# Recognizing a strand and its neighbouring helices on a plasmid stabilization protein

An isoleucine on the first strand of the target, a bacterial plasmid stabilization system protein, meets three phenylalanines of the starting antibody Fv, two from the heavy chain and one from the light. Around it, the heavy chain follows an arginine-rich stretch, while the light chain reaches across to the adjacent helices.

Target sequence: MTRRFIVRPLAEGDLEDAARWYDDERSGLTYRFLNDVDRMFARIRERPLQFPSVLGDVRRALLHTFPYAVYFLASEEMVVVLAVLHLRRNPQVWRRRAR

Starting Fv: VH: EVQLVQSGAEVKKPGSSVKVSCKASGGSISSHAISWVRQAPGQGLEWMGVIFSKFDVLNYAQKFQGRVTITADESTSTAYMELSSLRSEDTAVYYCARIYNYGPAVYFDYWGQGTLVTVSS VL: NFMLTQPHSVSESPGKTVTISCTRSSGYYVSKIIQWYQQRPGSAPTTVIYENNKRPSGVPDRFSGSIDSSSNSASLTISGLKTEDEADYYCQSRYWSFTRAVFGGGTKLTVL

Modelled complex:
């Protein structure tokens, strides 16, 4: 079943912040980071319920290469991405968005 | 079938505001995201912003940030776009469009008929 | 910011095939997925291609879309060209989600 896939504005901001950080670090890293995210978004879209809940209905998916996690809500009808954050970030950043 | 019906043409003076409505029939306005796109005479399509109240999505193109307000009223199945501090270059046809977002593609599957807003002294 | 660049105009005779290009400026913050809209004079746009090469119900199969990753471009191809195909055509992509869309400048197709 094809689900709606929604990335909230704050999660889009997380991606822009991470991409800008990798641009400053080294040529080519931003491309690799965004490809890692694209692959994970595709997996979440296809089988969101395979990823464990970390608080209430919020689920977490770890990127393969980069030390980031995707935090999202899911049902049979939709996926809503709340945050894309470095694993060392304060958990309250995404917890405040879970509402 | 879903139809998006917009409010009629308006003539406005510089410095004023305009509020264009977009009513969904044959479906609910809240079932899909609604985007606003404008087209100045002889020009191309320009994206303005999007609302999907059900999922707390509200976003504006940077060019319009601070001047545009997009809202939706579930009880009347109507979306609104308000543009303030109007200038002559805001003269355009304003469209609302529904967003299809099932799968990896996101596209505008239904468009309103357009609302001409003319800003003249 | 990325841009989608289209030729300003193209023309071709009825029965022939026309291809309209859409080239994305460099950048990695955007979707690689392209949509195409047709706008006849005085009318709102309608979708002719979504998700690079898919047609909505009611769009003739003489409309086709393709992408070329090596040149960062997409193409709309209209075969068996008819006079009713005379319109403006826009490619469209988005930043990573539906919350920020980008349109190409548009291409005027003339059928001679």
């Amino acid at each position: 079943m094809t689900r709606r896939f929604i990335v909230r504005p704050l999660a889009e901001g997380d991606l822009e912040d991470a991409a800008r950080w990798y641009d400053d670090e080294r040529s080519g890293l931003t491309y690799r980071f965004l490809n890692d995210v694209d692959r994970m978004f595709a997996r979440i879209r296809e089988r969101p319920l395979q990823f464990p809940s970390v608080l209430g209905d919020v689920r977490r998916a770890l990127l393969h290469t980069f030390p980031y996690a995707v935090y999202f809500l899911a049902s049979e009808e939709m996926v809503v991405v709340l945050a894309v954050l470095h694993l060392r970030r304060n958990p309250q950043v995404w917890r405040r968005r879970a509402r | 079938e879903v139809q998006l019906v917009q409010s009629g043409a308006e003539v406005k003076k510089p410095g004023s505001s305009v509020k264009v409505s977009c009513k969904a029939s044959g479906g609910s306005i809240s079932s899909h995201a609604i985007s606003w796109v404008r087209q100045a005479p002889g020009q191309g399509l320009e994206w303005m912003g999007v609302i999907f109240s059900k999922f707390d999505v509200l976003n504006y193109a940077q060019k319009f940030q601070g001047r545009v307000t997009i809202t939706a009223d579930e009880s009347t199945s109507t979306a609104y776009m308000e543009l303030s501090s109007l200038r002559s270059e805001d003269t355009a046809v304003y469209y609302c469009a529904r967003i299809y977002n099932y799968g990896p593609a996101v596209y505008f599957d239904y468009w309103g008929q357009g609302t001409l807003v003319t800003v003249s002294s | 910011n990325f841009m989608l660049t289209q030729p300003h105009s193209v023309s071709e005779s009825p029965g022939k095939t026309v291809t309209i290009s859409c080239t994305r400026s460099s950048g990695y913050y955007v979707s690689k997925i392209i949509q195409w809209y047709q706008q006849r004079p005085g009318s709102a746009p309608t979708t002719v291609i979504y998700e690079n090469n898919k047609r909505p119900s009611g769009v003739p199969d003489r409309f086709s879309g393709s992408i070329d990753s090596s040149s960062n471009s997409a193409s709309l191809t209209i075969s068996g060209l008819k006079t009713e195909d005379e319109a403006d055509y826009y490619c469209q992509s988005r930043y990573w989600s539906f919350t920020r869309a980008v349109f190409g400048g548009g291409t005027k197709l003339t059928v001679l």

All structures and binding effects here come from computation rather than measurement. Numbering is sequential along each chain. Antibody residues are marked heavy or light, and unmarked residues belong to the target. Each variant is made from, and compared with, the best design so far, called the template.

## The first strand and its surroundings

Heavy N101Q lengthens a CDR-H3 asparagine that only grazes R3, R4, F5 and I6. The substitution is predicted to weaken binding. The glutamine cannot be placed reliably, but since the amide is retained, the added length may be at fault.

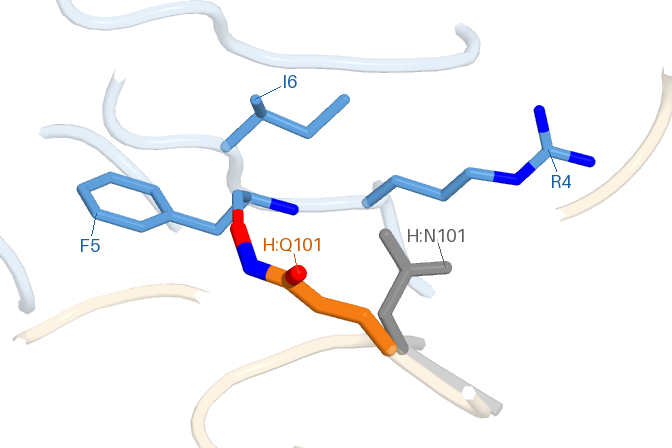
Heavy N101Q is shown with the old side chain in gray, the new one in orange, and target residues R4, F5 and I6 in blue. The close-ups each come from a single predicted structure, whose polar contacts are dashed; some don't hold up in repeat predictions, and the text doesn't count them.

Light Y28R puts arginine in place of a CDR-L1 tyrosine that brushes the helical residue L34. Predicted affinity is lower. The modelled arrangement is uncertain, although a positive charge would plausibly be a poor neighbour for leucine.

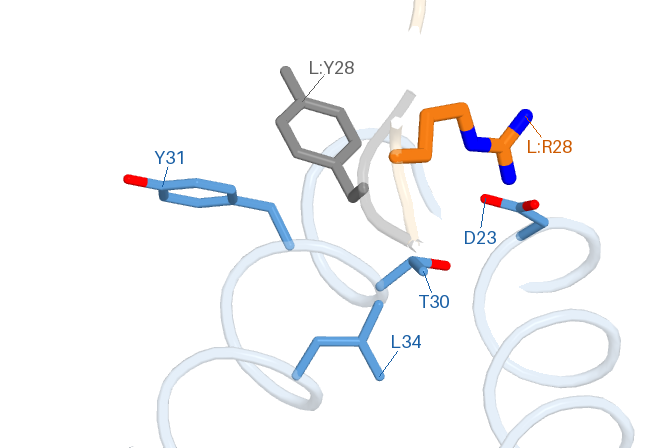
Light Y28R is overlaid on the template's pose beside D23, T30, Y31 and L34.

Heavy F55W enlarges a CDR-H2 ring that rests on I6, M78 and V80, at a position whose backbone hydrogen-bonds to R8. Predicted affinity is about the same, and the template keeps phenylalanine. Tryptophan preserves these contacts, while light W96 gains packing against V7 and light S97 against I6. Either ring appears sufficient to cover this nonpolar patch.

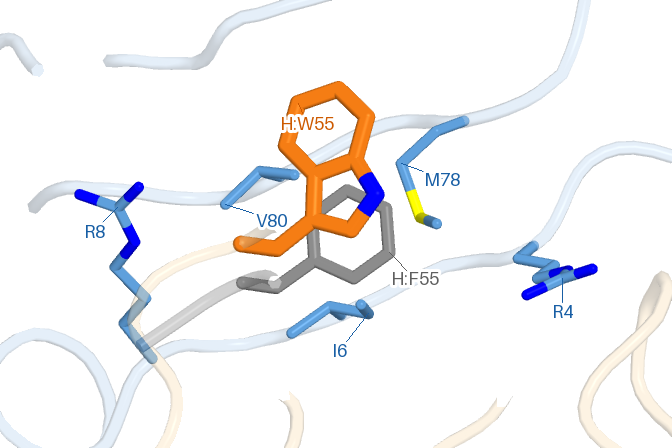
Heavy F55W is shown with R4, I6, R8, M78 and V80.

Heavy P104N replaces a CDR-H3 proline that scarcely reaches R45. This variant is predicted to bind much more tightly and becomes the template. The asparagine hydrogen-bonds to R45, and light W96 gains contact with V7. An amide oxygen offers arginine an acceptor that the proline ring lacks, and freeing the backbone from that ring may also let the loop settle better.

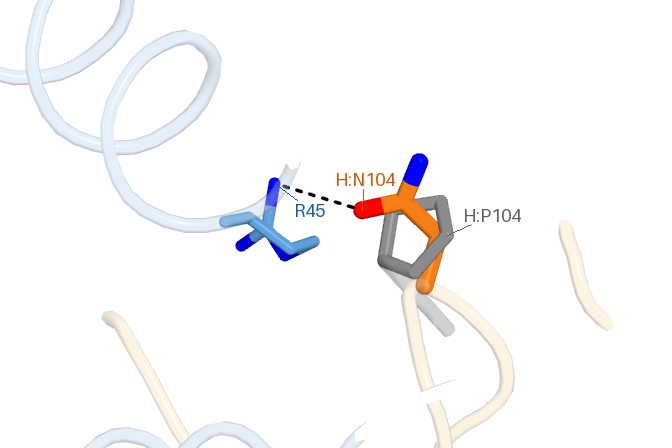
Heavy P104N is shown beside R45.

Heavy N101Y alters an asparagine that, in the new template, hydrogen-bonds to the backbone of F5. It is expected to reduce affinity sharply, and no dependable placement emerges for the tyrosine. Together with the glutamine variant, this suggests that the space against the strand suits a short polar side chain.

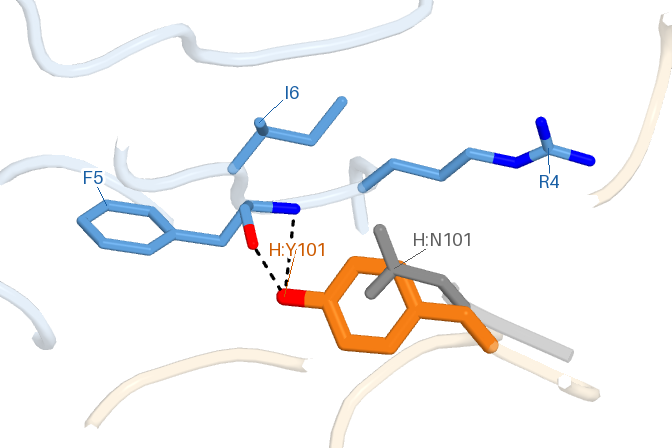
Heavy N101Y is shown alongside R4, F5 and I6.

## Where the strand meets the helices

Light S97F replaces a CDR-L3 serine that lies against I6 and V7 and hydrogen-bonds to the V7 backbone. Predicted affinity is far lower. The phenylalanine contacts L15 instead, and light W96 loses both V7 and L15. Heavy N59 also trades its P9 contact for a hydrogen bond to E12. The ring cannot reproduce the serine's bond and probably crowds the adjacent tryptophan.

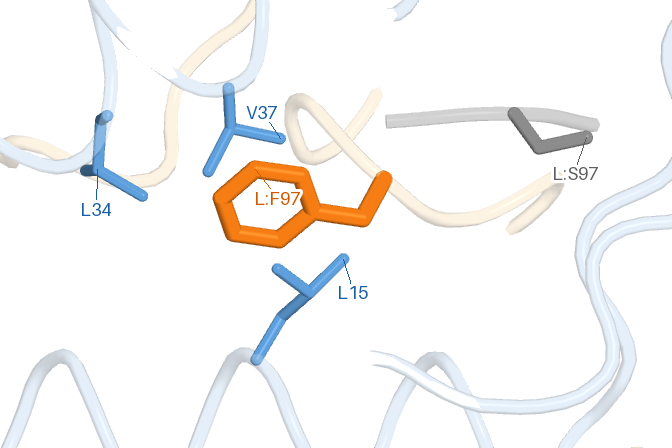
Light S97F is shown near L15, L34 and V37, with the template overlaid on the variant's pose.

Light Y28I exchanges the tyrosine, now resting on L34, for a branched aliphatic residue. The substitution is expected to make little difference and is not kept. Isoleucine touches T30, Y31 and L34, and light W96 adds a contact with E16. Set beside the arginine variant, this suggests that nonpolar surface serves here with or without a ring.

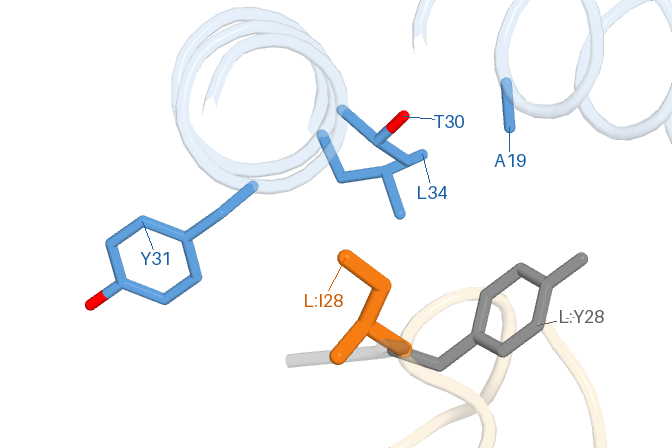
Light Y28I is shown among A19, T30, Y31 and L34.

Heavy N59D introduces a negative charge at a CDR-H2 position that leans on P9. The variant is predicted to bind more weakly. The P9 contact survives and light W96 gains a hydrogen bond to D38, but light T99 loses its bond to E12. Repulsion between the new carboxylate and nearby E12 is a plausible cause.

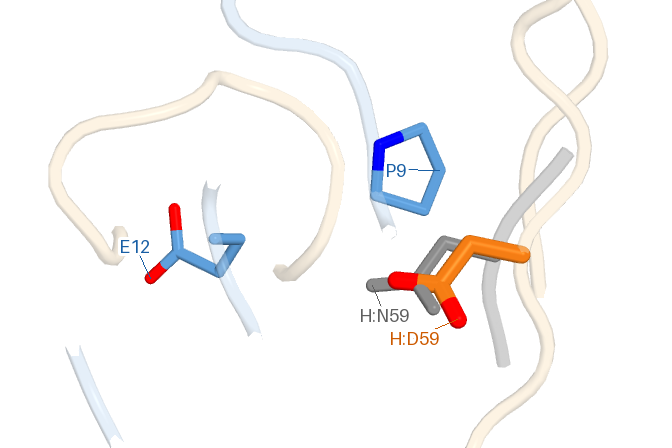
Heavy N59D is shown with P9 and E12.

Heavy V57Y places a large ring where a CDR-H2 valine makes only glancing contact with I6 and P9. It is predicted to weaken binding greatly. The tyrosine lies against R8 and P9, and light S97 gains a hydrogen bond to E12. These added contacts do not explain the loss.

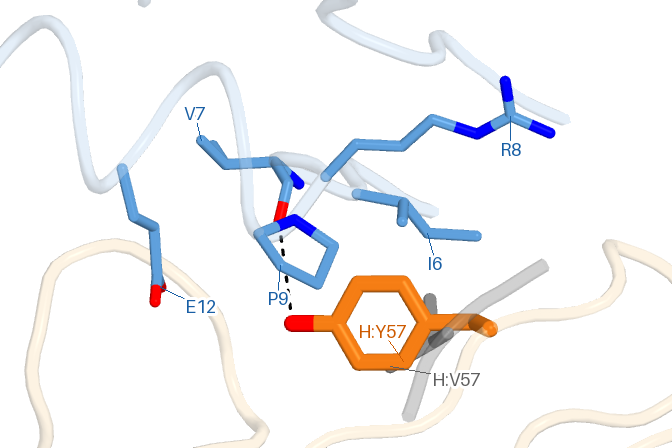
Heavy V57Y is shown near I6, V7, R8, P9 and E12.

## CDR-L3 and the hydrophobic pocket

Light W96I shrinks the tryptophan that sits among V7, L15, L34, V37 and F41. This is expected to hurt binding badly, and the isoleucine's position is left uncertain. Although also hydrophobic, it probably cannot span a pocket lined by the strand and two helices as the broad indole ring does.

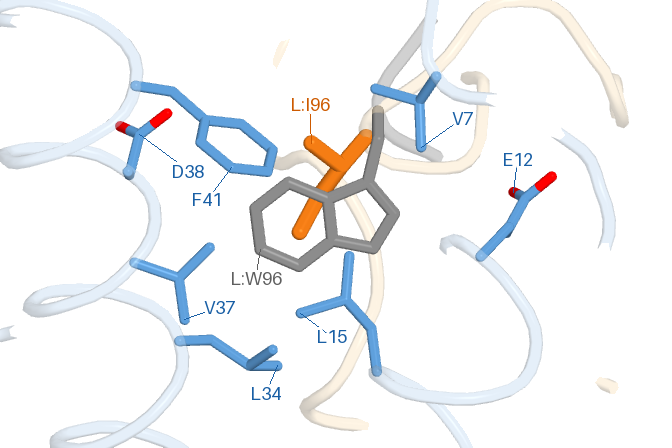
Light W96I is shown with V7, E12, L15, L34, V37, D38 and F41.

Light F98S removes a ring that covers I6. Predicted affinity is lower. The serine hydrogen-bonds to the F5 backbone and heavy N59 to E12, but light W96 loses V7 and F41, and light S97 loses its bond to the V7 backbone. The phenylalanine seems to help seat the whole loop, a role the new polar contacts do not replace.

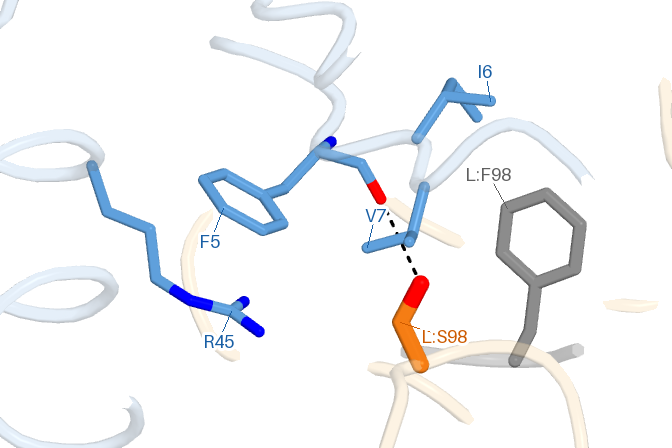
Light F98S is shown near F5, I6, V7 and R45, with the template overlaid on the variant's pose.

## The light-chain periphery and the target's amino terminus

Light G27H adds a side chain to a CDR-L1 glycine with no persistent target contact. Predicted affinity is essentially unchanged, so glycine stays. The histidine finds no lasting partner on the target either, which probably accounts for the indifference.

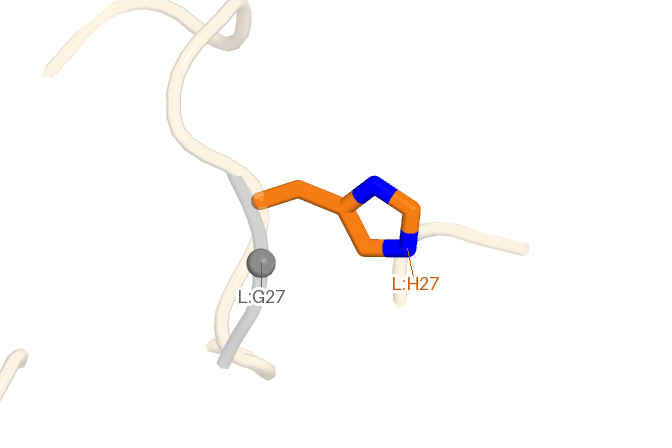
Light G27H is shown with the template overlaid on the variant's pose and no target residue near enough to draw.

Heavy Y102T replaces a CDR-H3 tyrosine that lies against T2 and R4 and hydrogen-bonds to the latter. The variant is predicted to bind far more weakly, and its bound geometry is unclear. Tyrosine can offer arginine both a flat aromatic face and a distant hydroxyl, whereas threonine lacks the face and probably the reach.

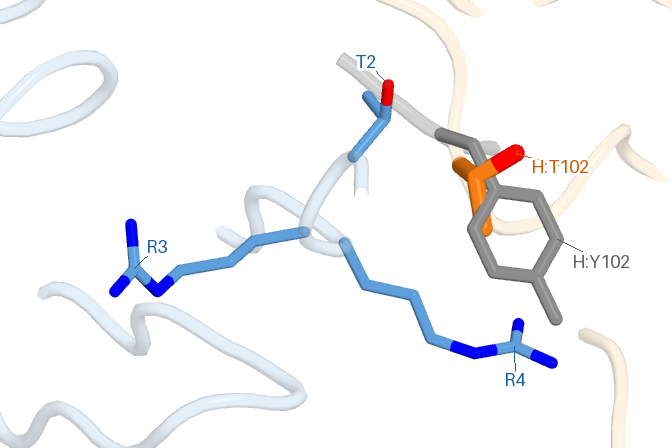
Heavy Y102T is overlaid on the template's pose beside T2, R3 and R4.

Light R94Y changes a CDR-L3 arginine that makes no consistent contact with the target. The substitution is expected to enhance affinity and joins heavy P104N in the template. The tyrosine has no steady contact either, but light Y28 gains packing against A19. The effect is presumably indirect, perhaps through better support of the light-chain loops, and the contacts do not establish its cause.

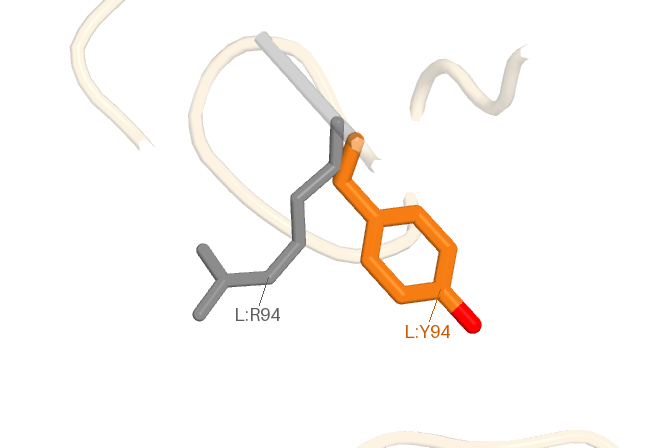
Light R94Y is shown with no target residue near enough to draw.

Heavy S31Q lengthens a CDR-H1 residue whose backbone hydrogen-bonds to R4. It is expected neither to help nor to hurt appreciably, and serine is retained. The bond persists, while light Y29 picks up A19 and L34 and light Y28 releases A19. A contact made through the main chain plausibly tolerates either side chain.

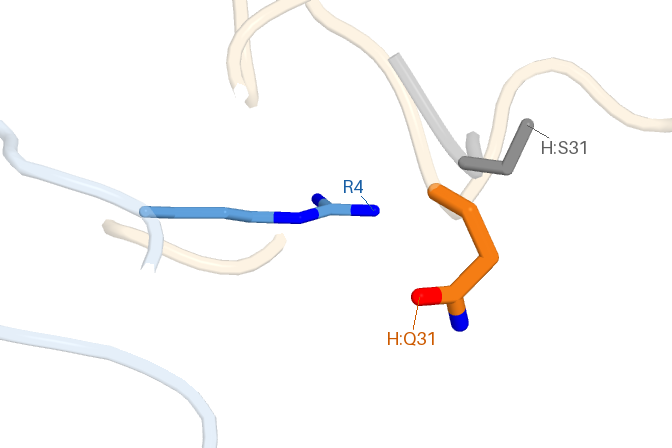
Heavy S31Q is shown beside R4.

## The backbone along the strand's edge

Heavy G103M adds a long side chain to the CDR-H3 glycine that pairs, backbone to backbone, with R3. The substitution is predicted to weaken binding. Methionine keeps the hydrogen bond and adds packing against T2 and R3, so the contacts alone give no explanation. The loop may need a conformation that glycine adopts more easily.

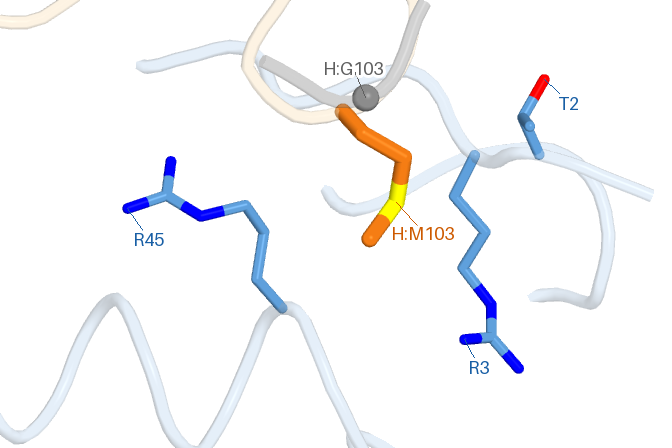
Heavy G103M is shown with T2, R3 and R45.

Light T99M replaces a CDR-L3 threonine that hydrogen-bonds to both E12 and the V7 backbone. Predicted affinity is much lower. Methionine holds no lasting contact, and light W96 loses V7, E12 and V37 while gaining A19. New contacts from heavy F52 to I6 and heavy N59 to E12 do not compensate. The threonine, with its hydroxyl, probably fastens the loop where the strand gives way to the helix.

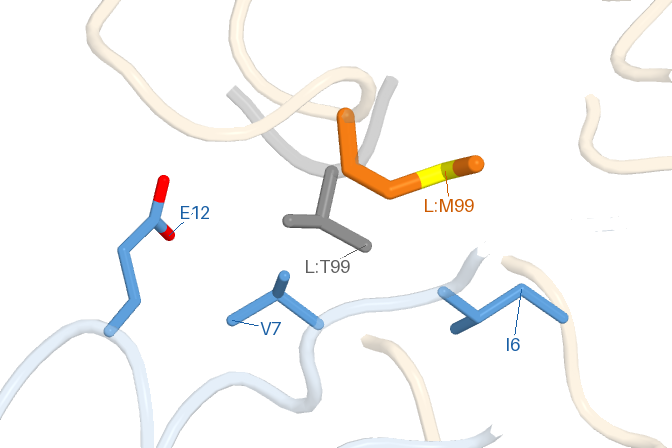
Light T99M is shown near I6, V7 and E12.

## The interface as a whole

The best design carries heavy P104N and light R94Y, and is predicted to bind much more tightly than the starting Fv.

Final Fv: VH: EVQLVQSGAEVKKPGSSVKVSCKASGGSISSHAISWVRQAPGQGLEWMGVIFSKFDVLNYAQKFQGRVTITADESTSTAYMELSSLRSEDTAVYYCARIYNYGNAVYFDYWGQGTLVTVSS VL: NFMLTQPHSVSESPGKTVTISCTRSSGYYVSKIIQWYQQRPGSAPTTVIYENNKRPSGVPDRFSGSIDSSSNSASLTISGLKTEDEADYYCQSYYWSFTRAVFGGGTKLTVL

Its interface is modelled with confidence. The hydrogen bond from heavy N104 to R45 is not among its steady contacts, however, so that bond may be only part of the reason for the predicted gain.

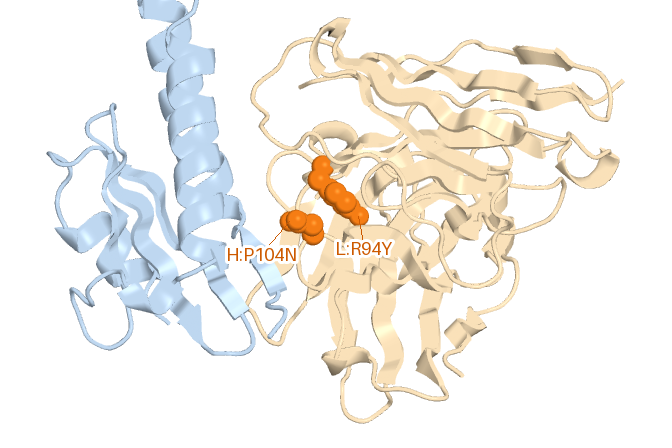
The whole final complex is shown with the target in pale blue, the Fv in pale orange, and the side chains that differ from the start as orange spheres.

The predictions favor a binder that combines aromatic packing with close hydrogen bonding along the target's first strand. Light W96 supplies a broad ring for the pocket around L15, L34, V37 and F41, light F98 covers I6, and heavy Y102 meets R4. Either phenylalanine or tryptophan serves at heavy 55, over I6, M78 and V80. Against the target's backbone, small residues are preferred: heavy N101 and G103, and light S97 and T99. Salt bridges from heavy D56 to R8 and light R100 to E16 persist, though no variant tests them.

Around this core, the predictions favor asparagine over proline at heavy 104, tyrosine over arginine at light 94, and tyrosine or isoleucine over arginine at light 28. They disfavor shrinking the central aromatic residues, placing an acid at heavy 59 near E12, and adding bulk at heavy 57 or the small backbone-binding positions, even when the larger side chain makes new contacts.